The target was a HicA family toxin from a type II toxin-antitoxin system of Bacteroidota, or possibly one domain of it, with the sequence: MPIKYSQAILDKMIKLLNEAGYELRFEKGNFNSGFCILEHKKVVVVNRFLDLEGRINTLSDIIPLLKIDPNMLSVESKKLYELALKEV

The site comprised several helices, a short strand and adjoining loops. It was contacted by a nanobody with the starting sequence: DVQLVESGGGLVQAGGSLRLSCAASGFTLSKLIMYWGRQAPGKGREWVSGILRHDGSGLYASSVKGRFTISRDNAKNTLYLQMNNLKPEDTALYYCARRDAVSELKFSDYWGQGTQVTVSS

All structures and binding effects described here were computed, and none was measured. Each design was made from and compared with the template, the best design up to that point. Mutated residues always belong to the binder.

Design 1 changed arginine 53 to phenylalanine and glutamate 104 to arginine. Arg53, in CDR2, formed a salt bridge with target Asp61 and hydrogen-bonded to the Ser60 backbone; Glu104, in CDR3, lay near the like-charged target Glu82. Computed binding went down sharply. No reliable pose emerged, perhaps because phenylalanine cannot pair with Asp61, although the mutations were not separated.

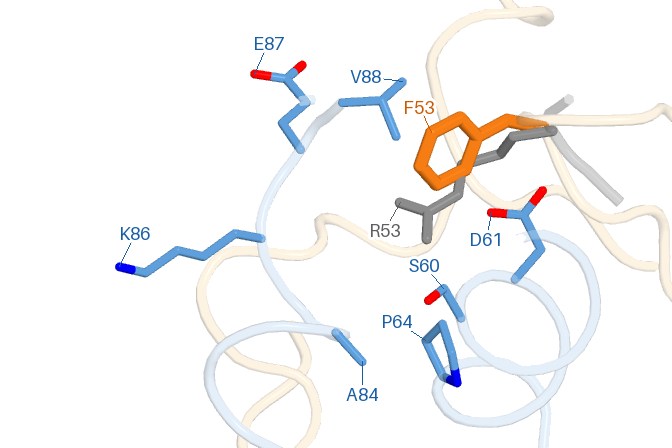
Arginine 53 (gray) to phenylalanine (orange), overlaid on the template pose, with target Ser60, Asp61 and Val88 in blue. Each close-up shows one of several predicted models, with close polar atoms joined by dashes; a bond that most other predictions lack is treated as absent in the text.

Design 2 changed glycine 50 to aspartate, at a CDR2 position that grazed target Leu65. Computed binding fell steeply, and the binder could not be placed with confidence. An added side chain, particularly a charged one, probably fitted poorly beside this leucine.

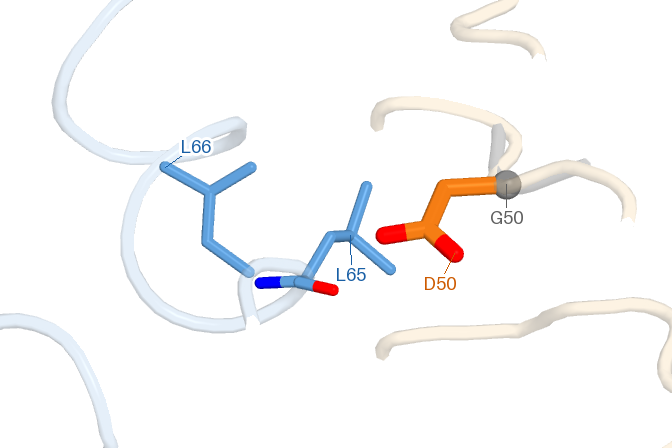
Glycine 50 to aspartate, overlaid on the template pose, near target Leu65 and Leu66.

Design 3 combined lysine 31 to threonine (CDR1) with leucine 59 to valine (CDR2). Lys31 brushed target Glu87 and Val88, while Leu59 rested against target Phe35, Ile37, Ile62 and Leu65. Computed binding went up, and this became the template. Thr31 hydrogen-bonded to Glu87 and, backbone to backbone, to Val88; Val59 retained Phe35 and Ile62. Either the new bonds or the more compact hydrophobic side chain may have helped.

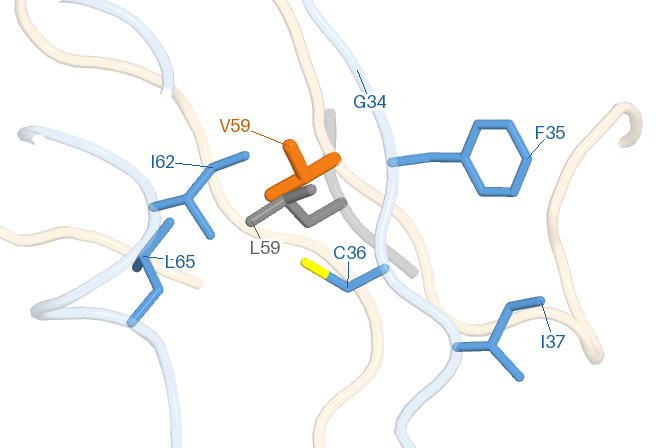
Leucine 59 to valine, with target Phe35, Ile37, Ile62 and Leu65.

Design 4 changed glycine 50 to alanine and isoleucine 51 to leucine, both in marginal contact with target Leu65. A large drop in computed binding followed, with no dependable pose. Even a methyl group may crowd position 50, though the altered branching at 51 could also have contributed.

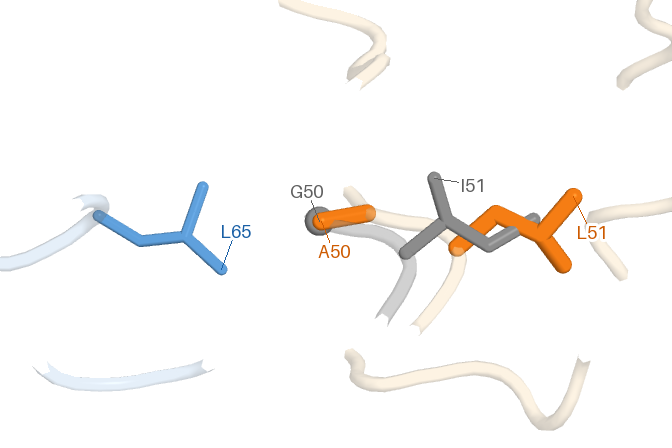
Glycine 50 to alanine and isoleucine 51 to leucine, beside target Leu65.

Design 5 paired aspartate 55 to glycine (CDR2) with phenylalanine 107 to leucine (CDR3). Asp55 hydrogen-bonded to target Ser33, and Phe107 lay against target Tyr81 and Leu85. Computed binding went far down, leaving the pose uncertain. Glycine would remove a polar contact and might loosen CDR2, but this pair alone could not assign the cause.

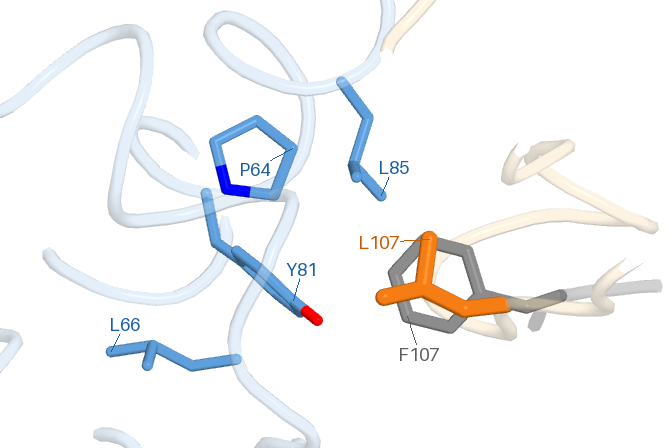
Phenylalanine 107 to leucine, with target Pro64, Tyr81 and Leu85.

Design 6 changed glycine 50 to phenylalanine and leucine 52 to tyrosine. Gly50 just reached target Leu65, whereas Leu52 nestled against target Thr58, Asp61 and Ile62. Computed binding dropped sharply. No convincing complex was predicted; two aromatic rings may have been too bulky between CDR2 and the helix.

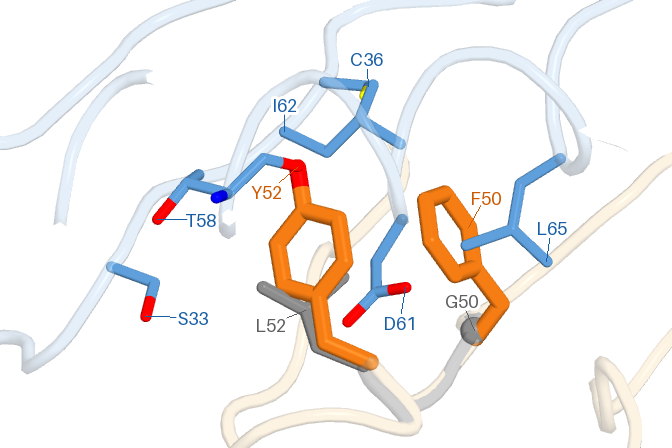
Leucine 52 to tyrosine and glycine 50 to phenylalanine, overlaid on the template pose, near target Thr58, Ile62 and Leu65.

Design 7 changed histidine 54 to serine and glutamate 104 to tyrosine. His54, in CDR2, touched target Asn57 and Thr58 and hydrogen-bonded to Asp61; Glu104 had no consistent partner in this template. Computed binding went down greatly, with no trustworthy pose. Serine may be too short to replace the imidazole's contacts, although the tyrosine could share responsibility.

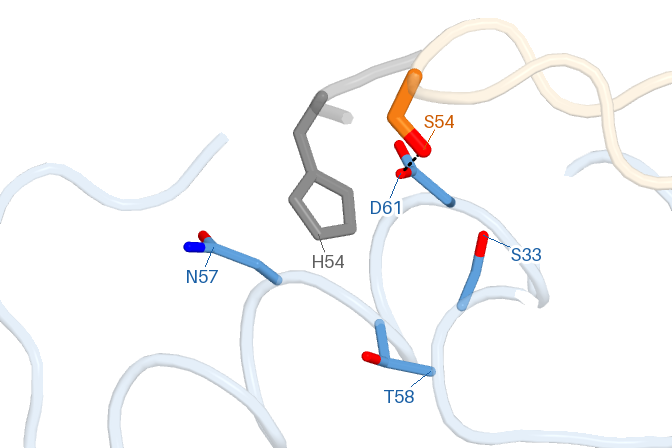
Histidine 54 to serine, with target Asn57, Thr58 and Asp61.

Design 8 returned threonine 31 to lysine and changed glutamate 104 to glycine. Thr31 hydrogen-bonded to target Glu87 and Val88, and Glu104 lacked a stable contact. Computed binding rose, and both mutations entered the template. Lys31 leaned on Glu87 without those bonds, and Gly104 grazed target Pro70. These contacts did not explain the gain, though a less negative binder might suit the acidic target residues nearby.

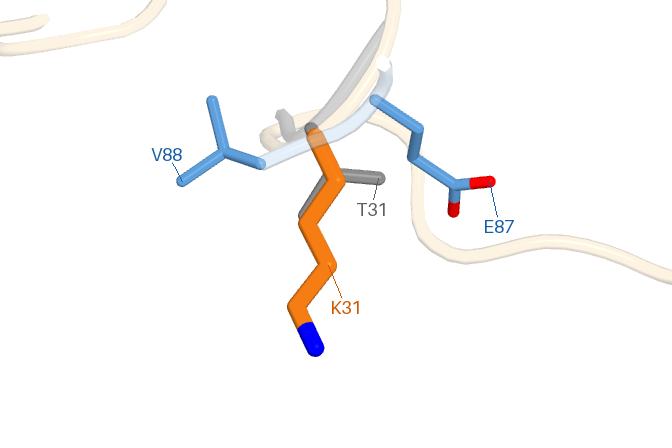
Threonine 31 to lysine, beside target Glu87 and Val88.

Design 9 changed leucine 52 to asparagine, where the leucine met target Thr58, Asp61 and Ile62. This single mutation sent computed binding far down, and the pose was unresolved. Asparagine is similar in size but polar, suggesting that hydrophobic packing mattered here.

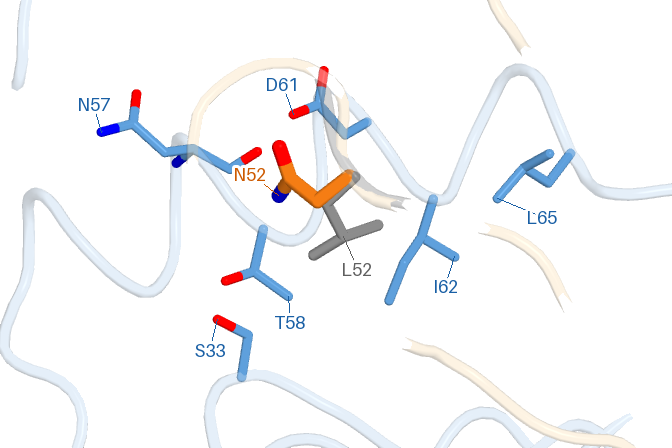
Leucine 52 to asparagine, overlaid on the template pose, with target Thr58, Asp61 and Ile62.

Design 10 changed arginine 53 to methionine. Besides its salt bridge to target Asp61, Arg53 hydrogen-bonded to the target backbone at Ser60, Ala84 and Lys86. Computed binding fell heavily, and no pose was credible. Methionine is long but lacks the charge and hydrogen-bond donors that probably anchored this position.

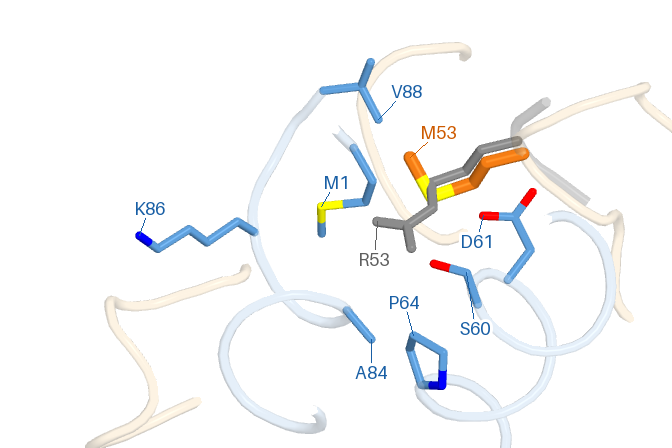
Arginine 53 to methionine, overlaid on the template pose, with target Ser60, Asp61, Ala84 and Lys86.

Design 11 combined isoleucine 33 to methionine (CDR1) with alanine 101 to arginine (CDR3). Ile33 contacted target Pro64 and Leu65, and Ala101 contacted target Leu85. The fall in computed binding was large, and placement was uncertain. Either longer side chain, especially the charged one, might have disrupted this hydrophobic patch.

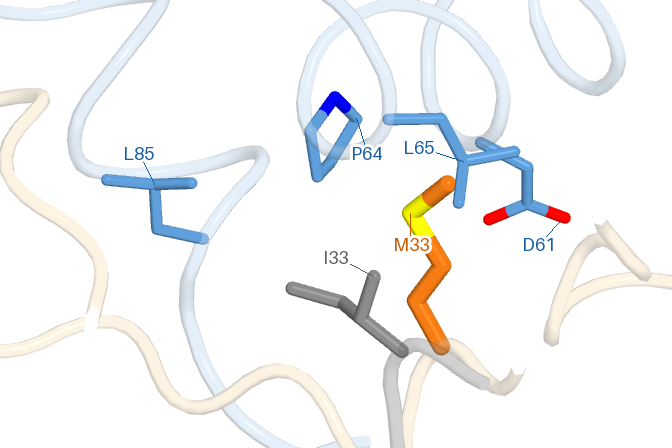
Isoleucine 33 to methionine, overlaid on the template pose, near target Pro64, Leu65 and Leu85.

Design 12 changed tyrosine 35 to tryptophan (CDR1) and arginine 53 to lysine. Tyr35 skimmed target Leu65, while Arg53 linked target Asp61 with nearby backbone groups. Computed binding went down steeply. Trp35 found no steady partner; Lys53 kept the backbone bond to Asp61 and reached the target Glu87 backbone, but lost the salt bridge. Binder Leu32, Leu52 and His54 also lost contacts. Positive charge alone may not replace arginine's branched donor group, though the tryptophan confounded the comparison.

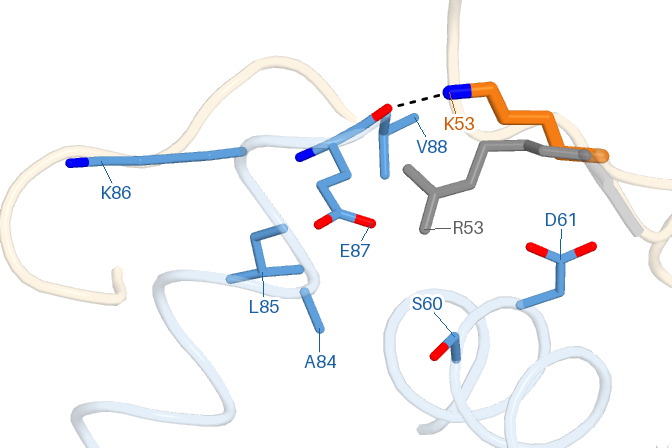
Arginine 53 to lysine, with target Asp61, Ala84, Lys86 and Glu87.

Design 13 changed isoleucine 33 to tryptophan and leucine 52 to asparagine. Ile33 covered target Pro64 and Leu65, and Leu52 covered target Thr58, Asp61 and Ile62. Computed binding dropped greatly, without a well-defined pose. Asn52 alone had done likewise, so little could be inferred about the tryptophan.

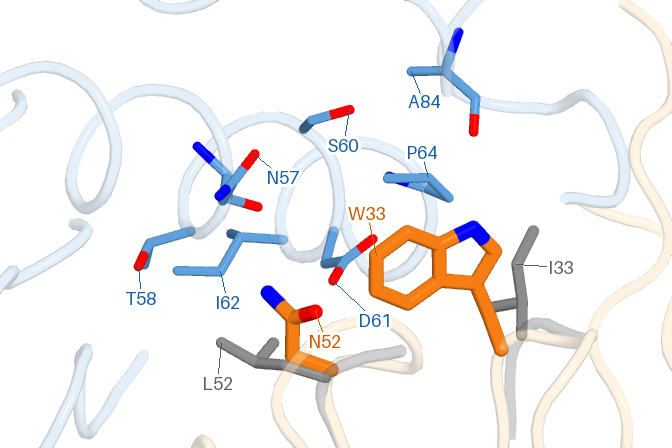
Isoleucine 33 to tryptophan and leucine 52 to asparagine, overlaid on the template pose, near target Asp61, Ile62 and Pro64.

Design 14 paired glycine 58 to threonine (CDR2) with leucine 105 to tyrosine (CDR3). Gly58 lightly touched target Gly34 and Phe35; Leu105 sat among target Pro70, Lys78, Tyr81 and Glu82. Computed binding went down sharply. The complex could not be modelled reliably, and added bulk at either position may have obstructed it.

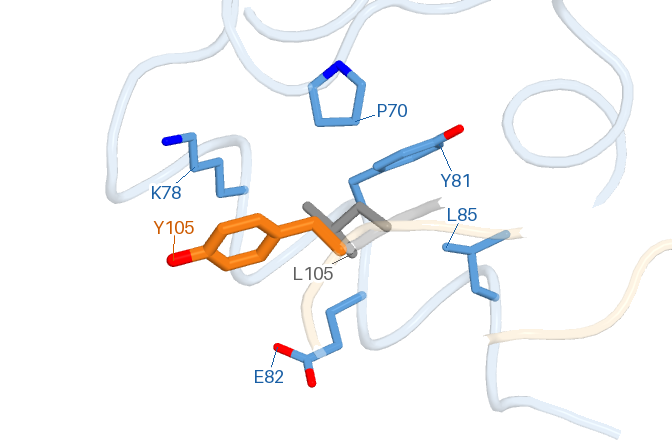
Leucine 105 to tyrosine, with target Pro70, Lys78, Tyr81 and Glu82.

Design 15 changed leucine 52 to tyrosine and serine 57 to isoleucine, both in CDR2. Leu52 faced target Thr58, Asp61 and Ile62, and Ser57 hydrogen-bonded to target Ser33. Computed binding was much lower, with no settled pose. Tyrosine may have overfilled its space, and isoleucine lacks serine's hydroxyl, but neither was tested alone.

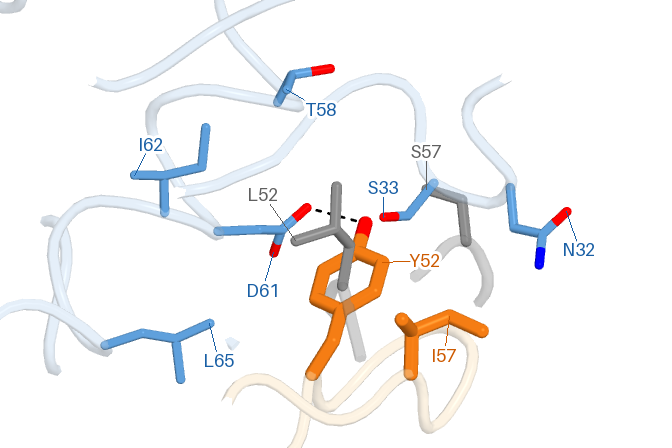
Leucine 52 to tyrosine and serine 57 to isoleucine, overlaid on the template pose, near target Ser33, Thr58 and Ile62.

Design 16 changed isoleucine 33 to leucine, against target Pro64 and Leu65, and serine 57 to leucine, at the hydrogen bond to target Ser33. Computed binding went down. Leu33 kept the same partners, while Leu57 traded the bond for packing against target Asn32 and Ser33. Binder Arg53 shifted a bond from target Lys86 to Glu87, and binder Leu32 and His54 lost contacts. The polar target loop may prefer serine, although either mutation could have caused these shifts.

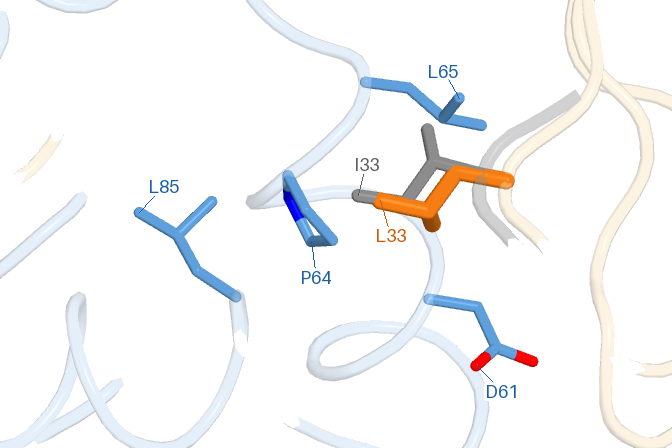
Isoleucine 33 to leucine, with target Pro64, Leu65 and Leu85.

Design 17 combined glycine 50 to phenylalanine with leucine 105 to valine. Gly50 bordered target Leu65, and Leu105 contacted target Pro70, Lys78, Tyr81 and Glu82. Computed binding fell far below the template's. Phe50 pressed against Leu65, and Val105 no longer reached Lys78. Binder Ile33 lost Leu65, binder Leu52 exchanged target Thr58 for Phe35, and binder Arg53 lost packing against target Asp61, suggesting that the ring displaced its neighbours. The shorter valine may also have contributed.

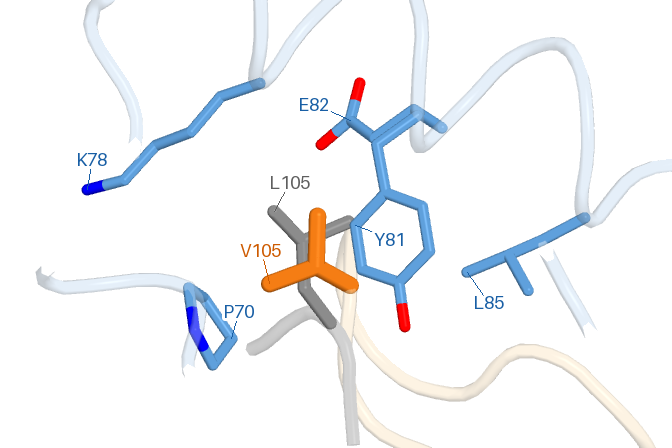
Leucine 105 to valine, with target Pro70, Lys78, Tyr81 and Glu82.

Design 18 changed only phenylalanine 107 to leucine; in this template the ring touched target Pro64 and Leu85. Computed binding went up, and the mutation was kept. Leu107 contacted just Leu85, so no added contact explained the gain, though a smaller side chain may have fitted more easily. This pointed to Gly55 as the likelier liability in design 5, albeit on a different template.

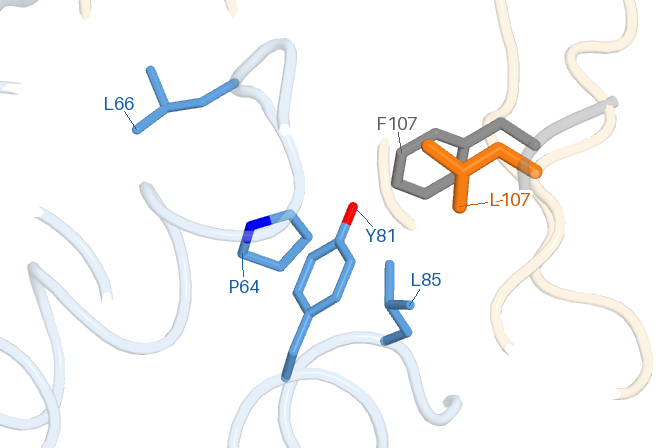
Phenylalanine 107 to leucine, near target Pro64, Leu66, Tyr81 and Leu85.

Design 19 changed histidine 54 to asparagine and leucine 107 to tryptophan. His54 hydrogen-bonded to target Asp61 and the Asn57 backbone, and Leu107 rested on target Leu85. Computed binding went down steeply, and no secure pose remained. Loss of the imidazole, excess bulk at 107, or both could have been responsible.

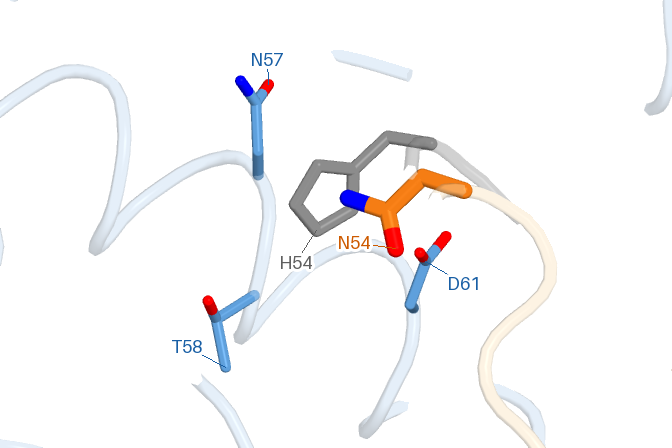
Histidine 54 to asparagine, with target Asn57, Thr58 and Asp61.

Design 18 ranked best overall, with computed binding far above that of the start. It carried leucine 59 to valine, glutamate 104 to glycine and phenylalanine 107 to leucine, and its interface was confidently predicted. Its sequence was: DVQLVESGGGLVQAGGSLRLSCAASGFTLSKLIMYWGRQAPGKGREWVSGILRHDGSGVYASSVKGRFTISRDNAKNTLYLQMNNLKPEDTALYYCARRDAVSGLKLSDYWGQGTQVTVSS

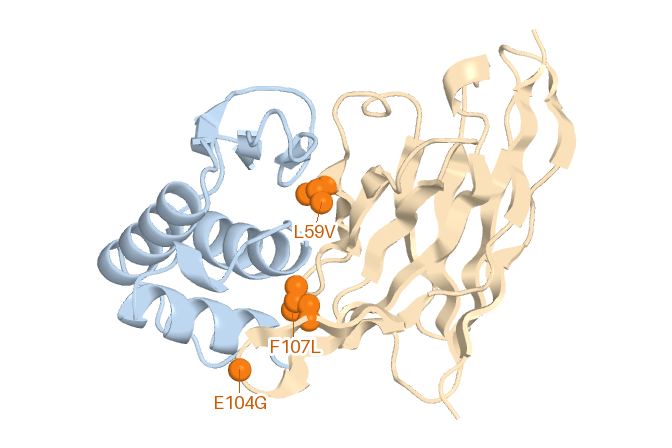
The whole final complex, with the target pale blue, the binder pale orange and side chains that differ from the start as orange spheres.

The predictions favored a binder centred on target Asp61, with Arg53 supplying a salt bridge and hydrogen bonds to the target backbone, His54 adding polar contacts and Leu52 providing hydrophobic packing. Single mutations supported the roles of Arg53 and Leu52, whereas His54 was tested only in pairs. Around this centre, they favored small to medium aliphatic side chains: Ile33 on target Pro64 and Leu65, Val59 on target Phe35 and Ile62, Ala101 and Leu107 on target Leu85, and Leu105 between target Pro70 and Tyr81. They also favored glycine at binder position 50 and, on evidence from paired mutations, glycine at 58 and 104 and small polar residues at 55 and 57. They disfavored replacing Arg53, even with lysine in the one pairing tried, making position 52 polar, and adding aromatic bulk within the interface.